Student: How can a nanobody grip a mostly helical surface where aromatic and aliphatic side chains lie among charged ones?

Tutor: It has to cover greasy patches without burying polar groups unpartnered. Our target is a TIGR02444 family protein from Sphingomonadales. The structures and binding effects discussed here, however plausible, are computed rather than measured.

Student: The target sequence is MTVARLSREACSLWQFSLAVYEQPQVPPACLMLQDCYGVDVNLLLYAGWRAWRGDALSDAGCVSALRRSDIWRQELVFPLRALRRRAGDLARENPGFAQAYAAVKSCELELEKQQQAMLADGWVHDQGAEADIATTLQVFAASMGIIEEGEVKPALATITAAMESIAR

The starting nanobody, numbered sequentially, is QVQLQESGGGLVQAGGSLRLSCAASGSTFSDLIMGWYRQAPGKQRELLASISEGGGTWYADSVKDRFTISRDNAKNTVYLQINSLKPEDTAVYYCNSAERLGFYWGQSYWGQGTQVTVSS

Co-folded model of the target and the binder:
Amino acid sequence: MTVARLSREACSLWQFSLAVYEQPQVPPACLMLQDCYGVDVNLLLYAGWRAWRGDALSDAGCVSALRRSDIWRQELVFPLRALRRRAGDLARENPGFAQAYAAVKSCELELEKQQQAMLADGWVHDQGAEADIATTLQVFAASMGIIEEGEVKPALATITAAMESIAR
Amino acid sequence: QVQLQESGGGLVQAGGSLRLSCAASGSTFSDLIMGWYRQAPGKQRELLASISEGGGTWYADSVKDRFTISRDNAKNTVYLQINSLKPEDTAVYYCNSAERLGFYWGQSYWGQGTQVTVSS
Repeated sequence: MTVARLSREACSLWQFSLAVYEQPQVPPACLMLQDCYGVDVNLLLYAGWRAWRGDALSDAGCVSALRRSDIWRQELVFPLRALRRRAGDLARENPGFAQAYAAVKSCELELEKQQQAMLADGWVHDQGAEADIATTLQVFAASMGIIEEGEVKPALATITAAMESIAR
Repeated sequence: QVQLQESGGGLVQAGGSLRLSCAASGSTFSDLIMGWYRQAPGKQRELLASISEGGGTWYADSVKDRFTISRDNAKNTVYLQINSLKPEDTAVYYCNSAERLGFYWGQSYWGQGTQVTVSS
């Protein structure tokens, strides 16, 4: 267990994300959003974190975040994930690749940490505003054009409840 | 690499029940989400239920009152209990696993599928 309660001022985006993910219903909802609808889960966590802090993204901010996320994922995340998958296959067949596989996983994780750090440090320039988490996550999904798709709203509601449970 | 083998499908009358099983081999279950999907002919594959290592579950609204996912970590097996079956539940049912790295979900492993056919 990495975090139980966080103060608003001491809670980094990464720490907030860990606390949200510790709630058992969150990982399944995030997996569904990522796999079925192409959601960048780190952007979803970022959008929620901004709202949780009282500094929610605007509609334009959500669009800007999505554009930056797409470039970041196409240039770095997806190629590294493909390499990790191939290295994992090799490691299953030949234990001599175990350390190479672990190194690729570590690199992928460090890039993810850096993405969150950049987001938290103003990578998406947007003048924030007071809005609740539910409204912000719905705006984020609407900006992706997926808000009316199947199970998106229930998944967002699950994630919203988890974020709201984090003490401010 | 994870290998997944589904079983438990078959022909059943409407109102009946089946218990689907998915045996996993070749990997650890740490940080894996196990899930069940289905695909009817001519339709897209849809996620029905998933379960994390910690036991957290998610269900699609269309099945949440009738389907139950569960996990036996000692046997590396995930189950889907499917009750009150309707002809519209007829599909190939697939087991899936997803590995988490940070907050992203990578590598998805799929089973070969098991046919469920519900007669009226």

What impact does G26->K + G56->D + L101->F have on binding?

Tutor: Predicted strength falls sharply, and no reliable pose emerges. In CDR3, L101 lay against target R84, K105, E108 and L109, while G26 and G56 made little or no contact. Phenylalanine may crowd that site, but the edits can't be separated.

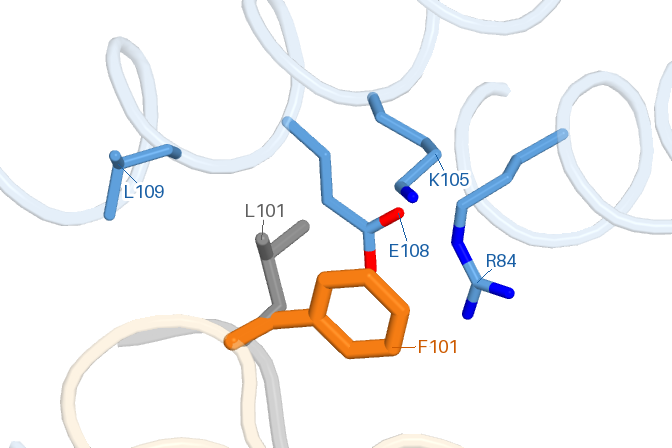
L101->F beside target R84, K105, E108 and L109, with the old side chain gray, the new orange and target residues blue. Each close-up shows one of several predicted models, with close polar atoms joined by dashes; some don't hold up in repeat predictions, and the text doesn't count them.

Student: After W58->F + W105->G + Q107->E, how well does it bind?

Tutor: Better, by prediction, so this becomes the parent sequence. CDR3 gives up tryptophan's contacts with target Y21, P27, L31 and Q34, while its new glutamate forms salt bridges with target R84 and R85. The pose shifts: CDR2 position 58 moves from target P28, M32 and E151 to Q25, binder I33 and S50 reach target P24, and framework R45 pairs with target E151.

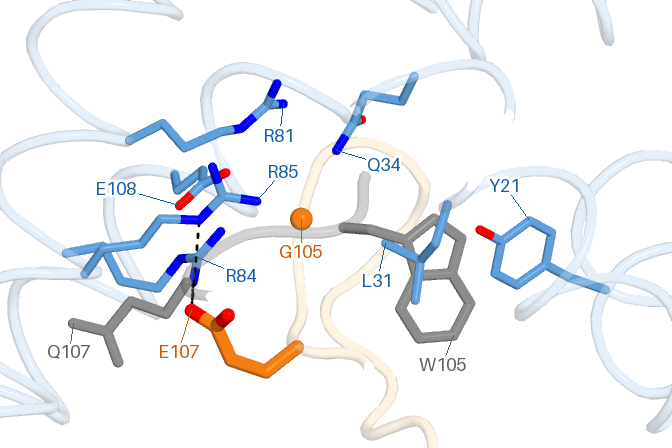
W105->G + Q107->E with target Y21, L31, Q34, R84 and R85.

Student: True or false: L101->H + F103->R + G106->W outperforms the parent sequence.

Tutor: False; it is predicted to do far worse, with no dependable pose. F103 occupied a largely hydrophobic pocket around target W14, L18, Y21 and L45. Burying arginine there could be costly, though either other CDR3 edit might be responsible.

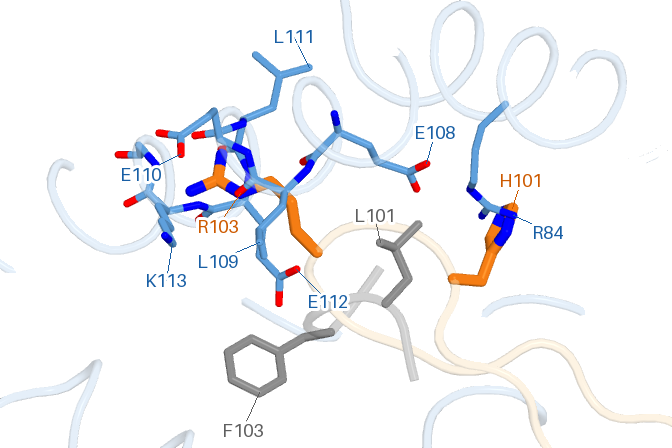
F103->R + L101->H, overlaid on the earlier pose, near target R84, E108, L109 and E112.

Student: Would I33->S + L101->I + G102->S hold the target more firmly?

Tutor: No, much less firmly in the predictions, which settle on no pose. Serine removes CDR1 bulk that covered target P24 and P27, while the other edits may restrict CDR3's shape.

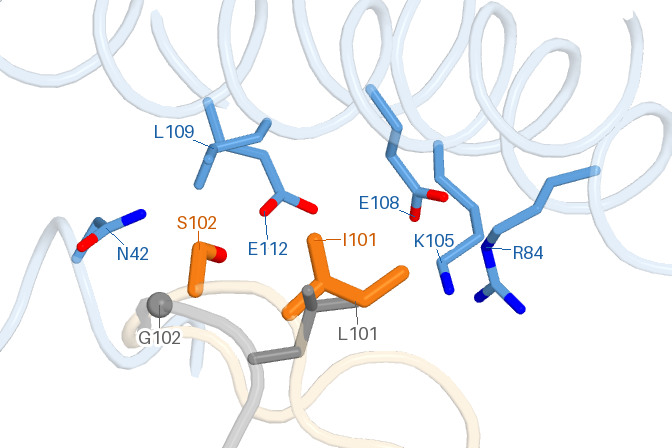
L101->I + G102->S near target R84, K105, E108, L109 and E112.

Student: How does T57->I affect binding?

Tutor: Predicted strength is essentially unaffected. Either side chain only grazes target P24 from CDR2, so extra hydrophobicity probably has little to cover.

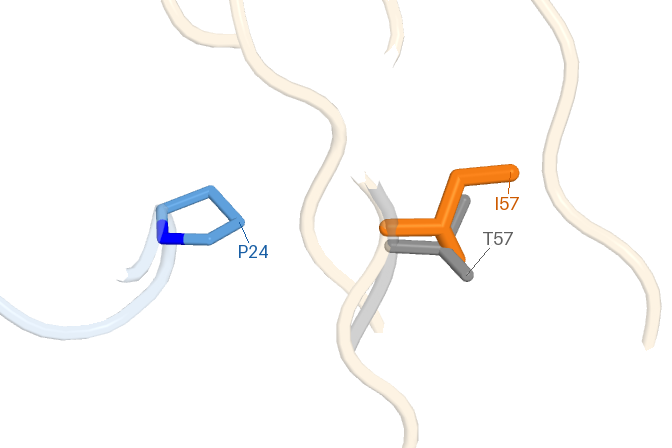
T57->I beside target P24.

Student: How well does it bind after G105->W?

Tutor: Far less well, by prediction. Tryptophan again meets target Y21, P27, L31 and Q34, but the pose shifts, costing I33 and S50 their hold on target P24 and breaking R45's salt bridge to target E151. Good local packing apparently obstructs a better overall fit.

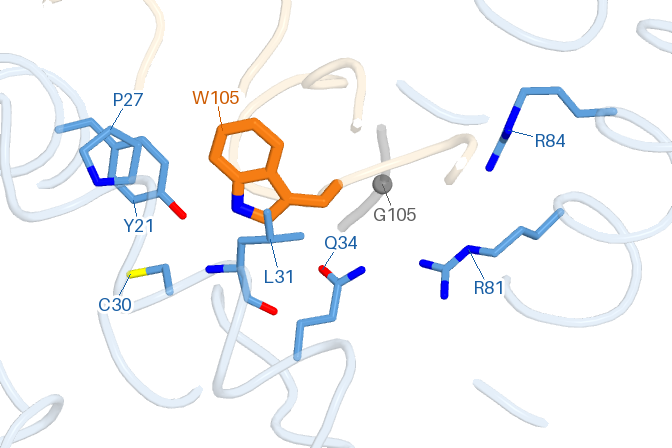
G105->W with target Y21, P27, L31 and Q34.

Student: True or false: S52->M beats the parent sequence.

Tutor: False; it is expected to fall far short. Serine skimmed target P24, whereas methionine presses on P27. Binder I33 and S50 leave that P24 contact, and R100 loses its hydrogen bond to target Y21's backbone. Despite gains elsewhere, the longer side chain seems to wedge this edge apart.

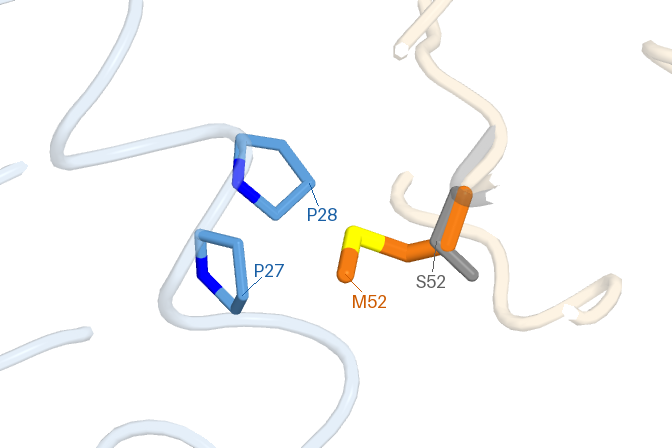
S52->M near target P27 and P28, with the old binder overlaid on the new pose.

Student: Would F103->N give a firmer hold?

Tutor: No, the predicted hold is about the same. Asparagine gives up the pocket packing, only brushing target W14 and Y21. Binder E99 gains a salt bridge to target K105, and G106 a backbone hydrogen bond to target R85, which may compensate. The parent sequence keeps F103.

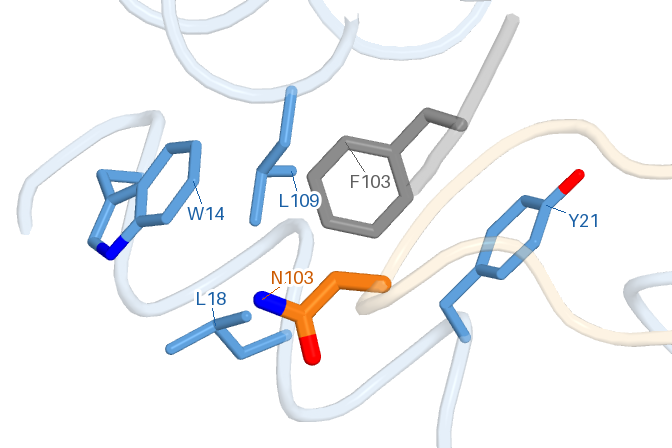
F103->N near target W14, L18 and Y21, with the old binder overlaid on the new pose.

Student: What does D31->E + G56->S + L101->N do?

Tutor: Predicted binding strengthens, and all three edits carry forward. Like leucine, N101 rests on target K105, but it trades packing on target R84 and E108 for a hydrogen bond to E108. An amide plausibly suits these charged neighbors. Positions 31 and 56 remain peripheral, though their contributions aren't excluded.

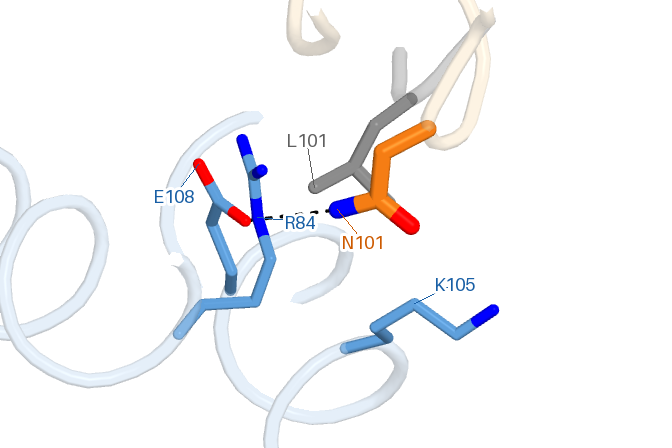
L101->N with target R84, K105 and E108.

Student: And how well does it bind after Y104->S?

Tutor: Better, the predictions say, so the parent sequence takes serine. Tyrosine lay against target N42, L45 and E112 and hydrogen-bonded to Q116. Serine hydrogen-bonds to target E112 through its hydroxyl, and to Q34 and E112 through its backbone. Losing the ring probably lets CDR3 settle against those polar partners.

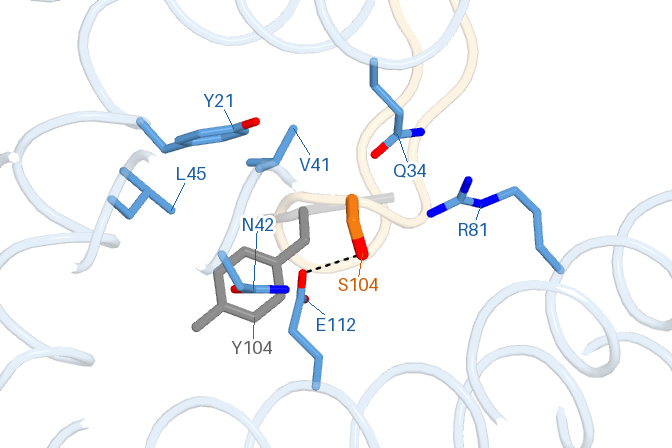
Y104->S with target Q34, N42, L45 and E112.

Student: True or false: F58->I does better than the parent sequence.

Tutor: False; they are predicted to tie, and F58 stays. Isoleucine keeps the contact with target Q25 and adds P24, whose backbone now hydrogen-bonds to binder S50. An aromatic ring seems optional here.

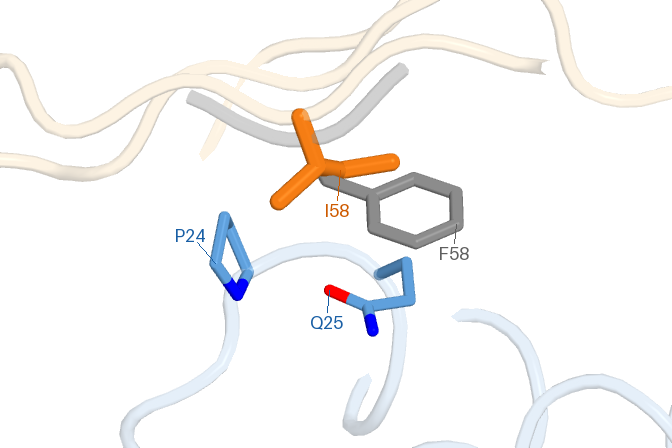
F58->I beside target P24 and Q25.

Student: Would E99->K + G102->Y + F103->I grip more firmly?

Tutor: No, the expected grip is far weaker. I103 stays in the pocket but loses packing on target L45 and E112. Y102 leans on target L109, where glycine hardly reached, and K99 just brushes target L31. Since asparagine was tolerated at 103 earlier, lost packing may not be the whole explanation.

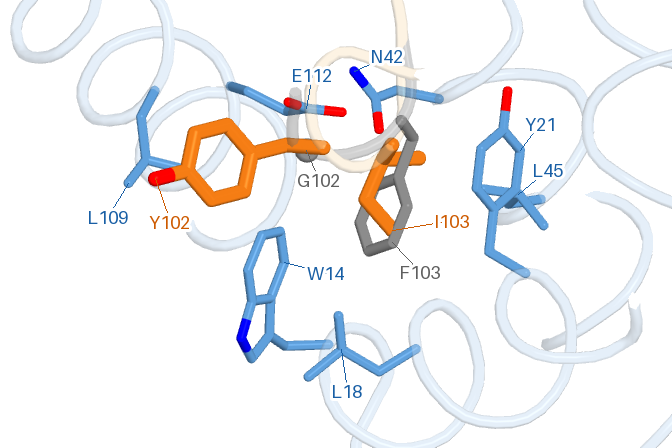
F103->I + G102->Y with target W14, L18, Y21, L45 and L109.

Student: What is the effect of E107->Q?

Tutor: Predicted strength hardly changes, and E107 stays. Glutamine still lies against target R85 but forfeits the salt bridges to it and R84. New links, from binder E99 to target R92 and from G106's backbone to target R84, may offset that. The charge looks dispensable here.

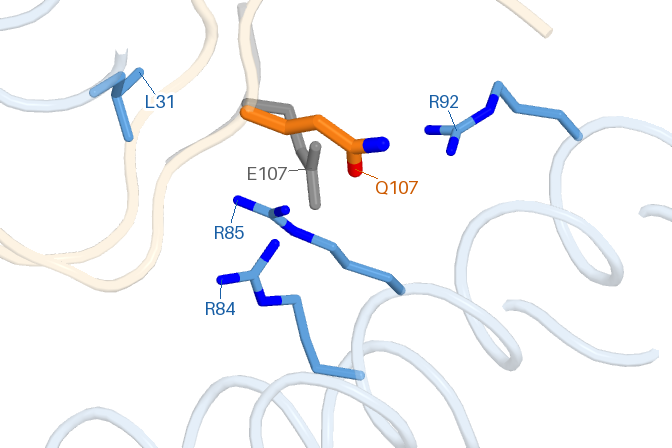
E107->Q with target R84, R85 and R92.

Student: How does it fare after S56->R + S104->L + G106->P?

Tutor: Predicted binding is much poorer. Leucine replaces serine's hydrogen bonds with packing on target V41 and E112, and R56 reaches target Q23 and P24. Binder G105 and E107 both lose their links to target R84, perhaps because the proline between them stiffens the loop.

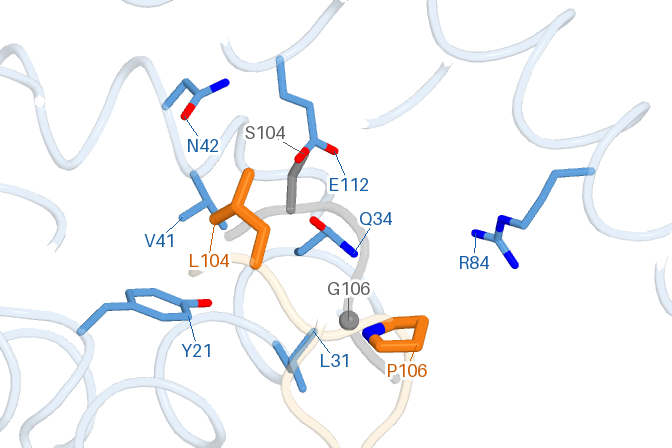
S104->L + G106->P with target Q34, V41, R84 and E112.

Student: True or false: F58->Y + F103->Y + S108->R surpasses the parent sequence.

Tutor: False; it is predicted to underperform. Y58 adds contact with target P24, Y103 hydrogen-bonds to target L18's backbone, and R108 spreads from target L31 onto P28 and M32. Binder Q44 and G105 lose hydrogen bonds to target G150 and R84, respectively, but the contacts don't clearly explain the decline.

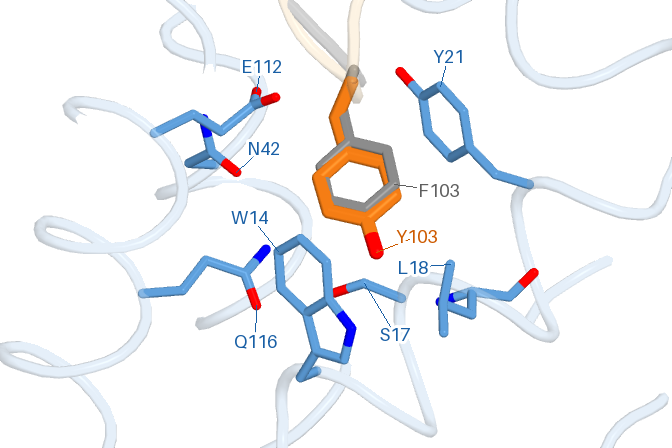
F103->Y with target W14, S17, L18, Y21 and Q116.

Student: With I51->P + E99->R + E107->L, would it hold on more firmly?

Tutor: No, far less firmly by prediction, and without a trustworthy pose. Leucine cannot form salt bridges with target R84 and R85, though glutamine managed without them. Proline might distort the strand leading into CDR2, or R99 might repel the target's basic residues.

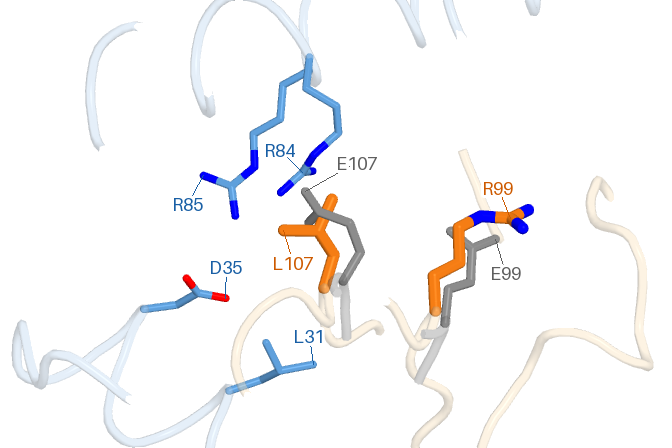
E107->L + E99->R, overlaid on the earlier pose, near target L31, D35, R84 and R85.

Student: What impact does N101->E + G102->Y + G105->D have?

Tutor: Predicted strength drops steeply. E101 swaps a hydrogen bond to target K105's backbone for a salt bridge with that lysine. D105 pairs with target R84 but sits close to the like-charged target E108. Y102 meets target L18 and L109, and binder F103 loses contact with target E112. Repulsion and crowding may outweigh the new pairs.

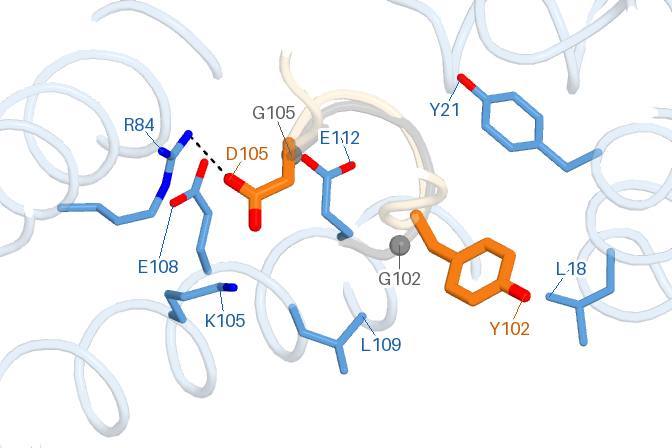
G105->D + G102->Y with target L18, R84, E108, L109 and E112.

Student: Which design comes out best?

Tutor: The one carrying D31->E + G56->S + W58->F + L101->N + Y104->S + W105->G + Q107->E. Its modelled interface is confident, and it is predicted to bind far better than the start: QVQLQESGGGLVQAGGSLRLSCAASGSTFSELIMGWYRQAPGKQRELLASISEGGSTFYADSVKDRFTISRDNAKNTVYLQINSLKPEDTAVYYCNSAERNGFSGGESYWGQGTQVTVSS

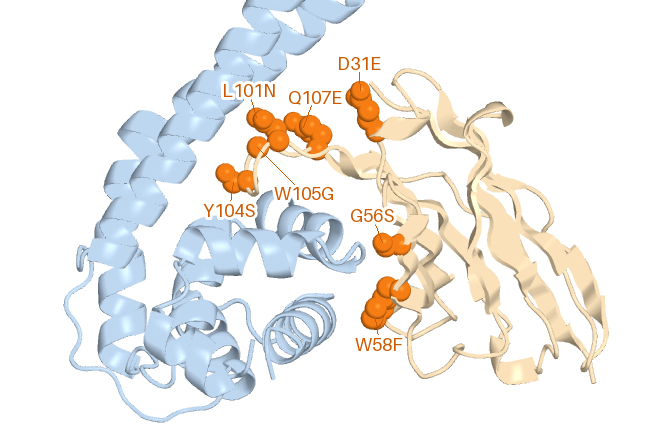
The final complex, with the target pale blue, the binder pale orange and side chains differing from the start as orange spheres.

Student: So what does this target want from a binder?

Tutor: The predictions favor a compact CDR3, with serine at 104 bonding to target Q34 and E112, and glycine at 105, its backbone meeting target R84. Asparagine appears to suit 101, beside target K105. F103 fills the pocket around target W14, L18 and Y21, and E107 faces target R84 and R85, although asparagine and glutamine, respectively, do about as well.

Outside CDR3, they favor I33, S50 and a small residue at 52 against target P24, phenylalanine or isoleucine at 58 against target Q25, and R45 paired with target E151. They disfavor tryptophan at 105 and methionine at 52. Replacing G102 or G106 also looks risky, though those edits always come with others.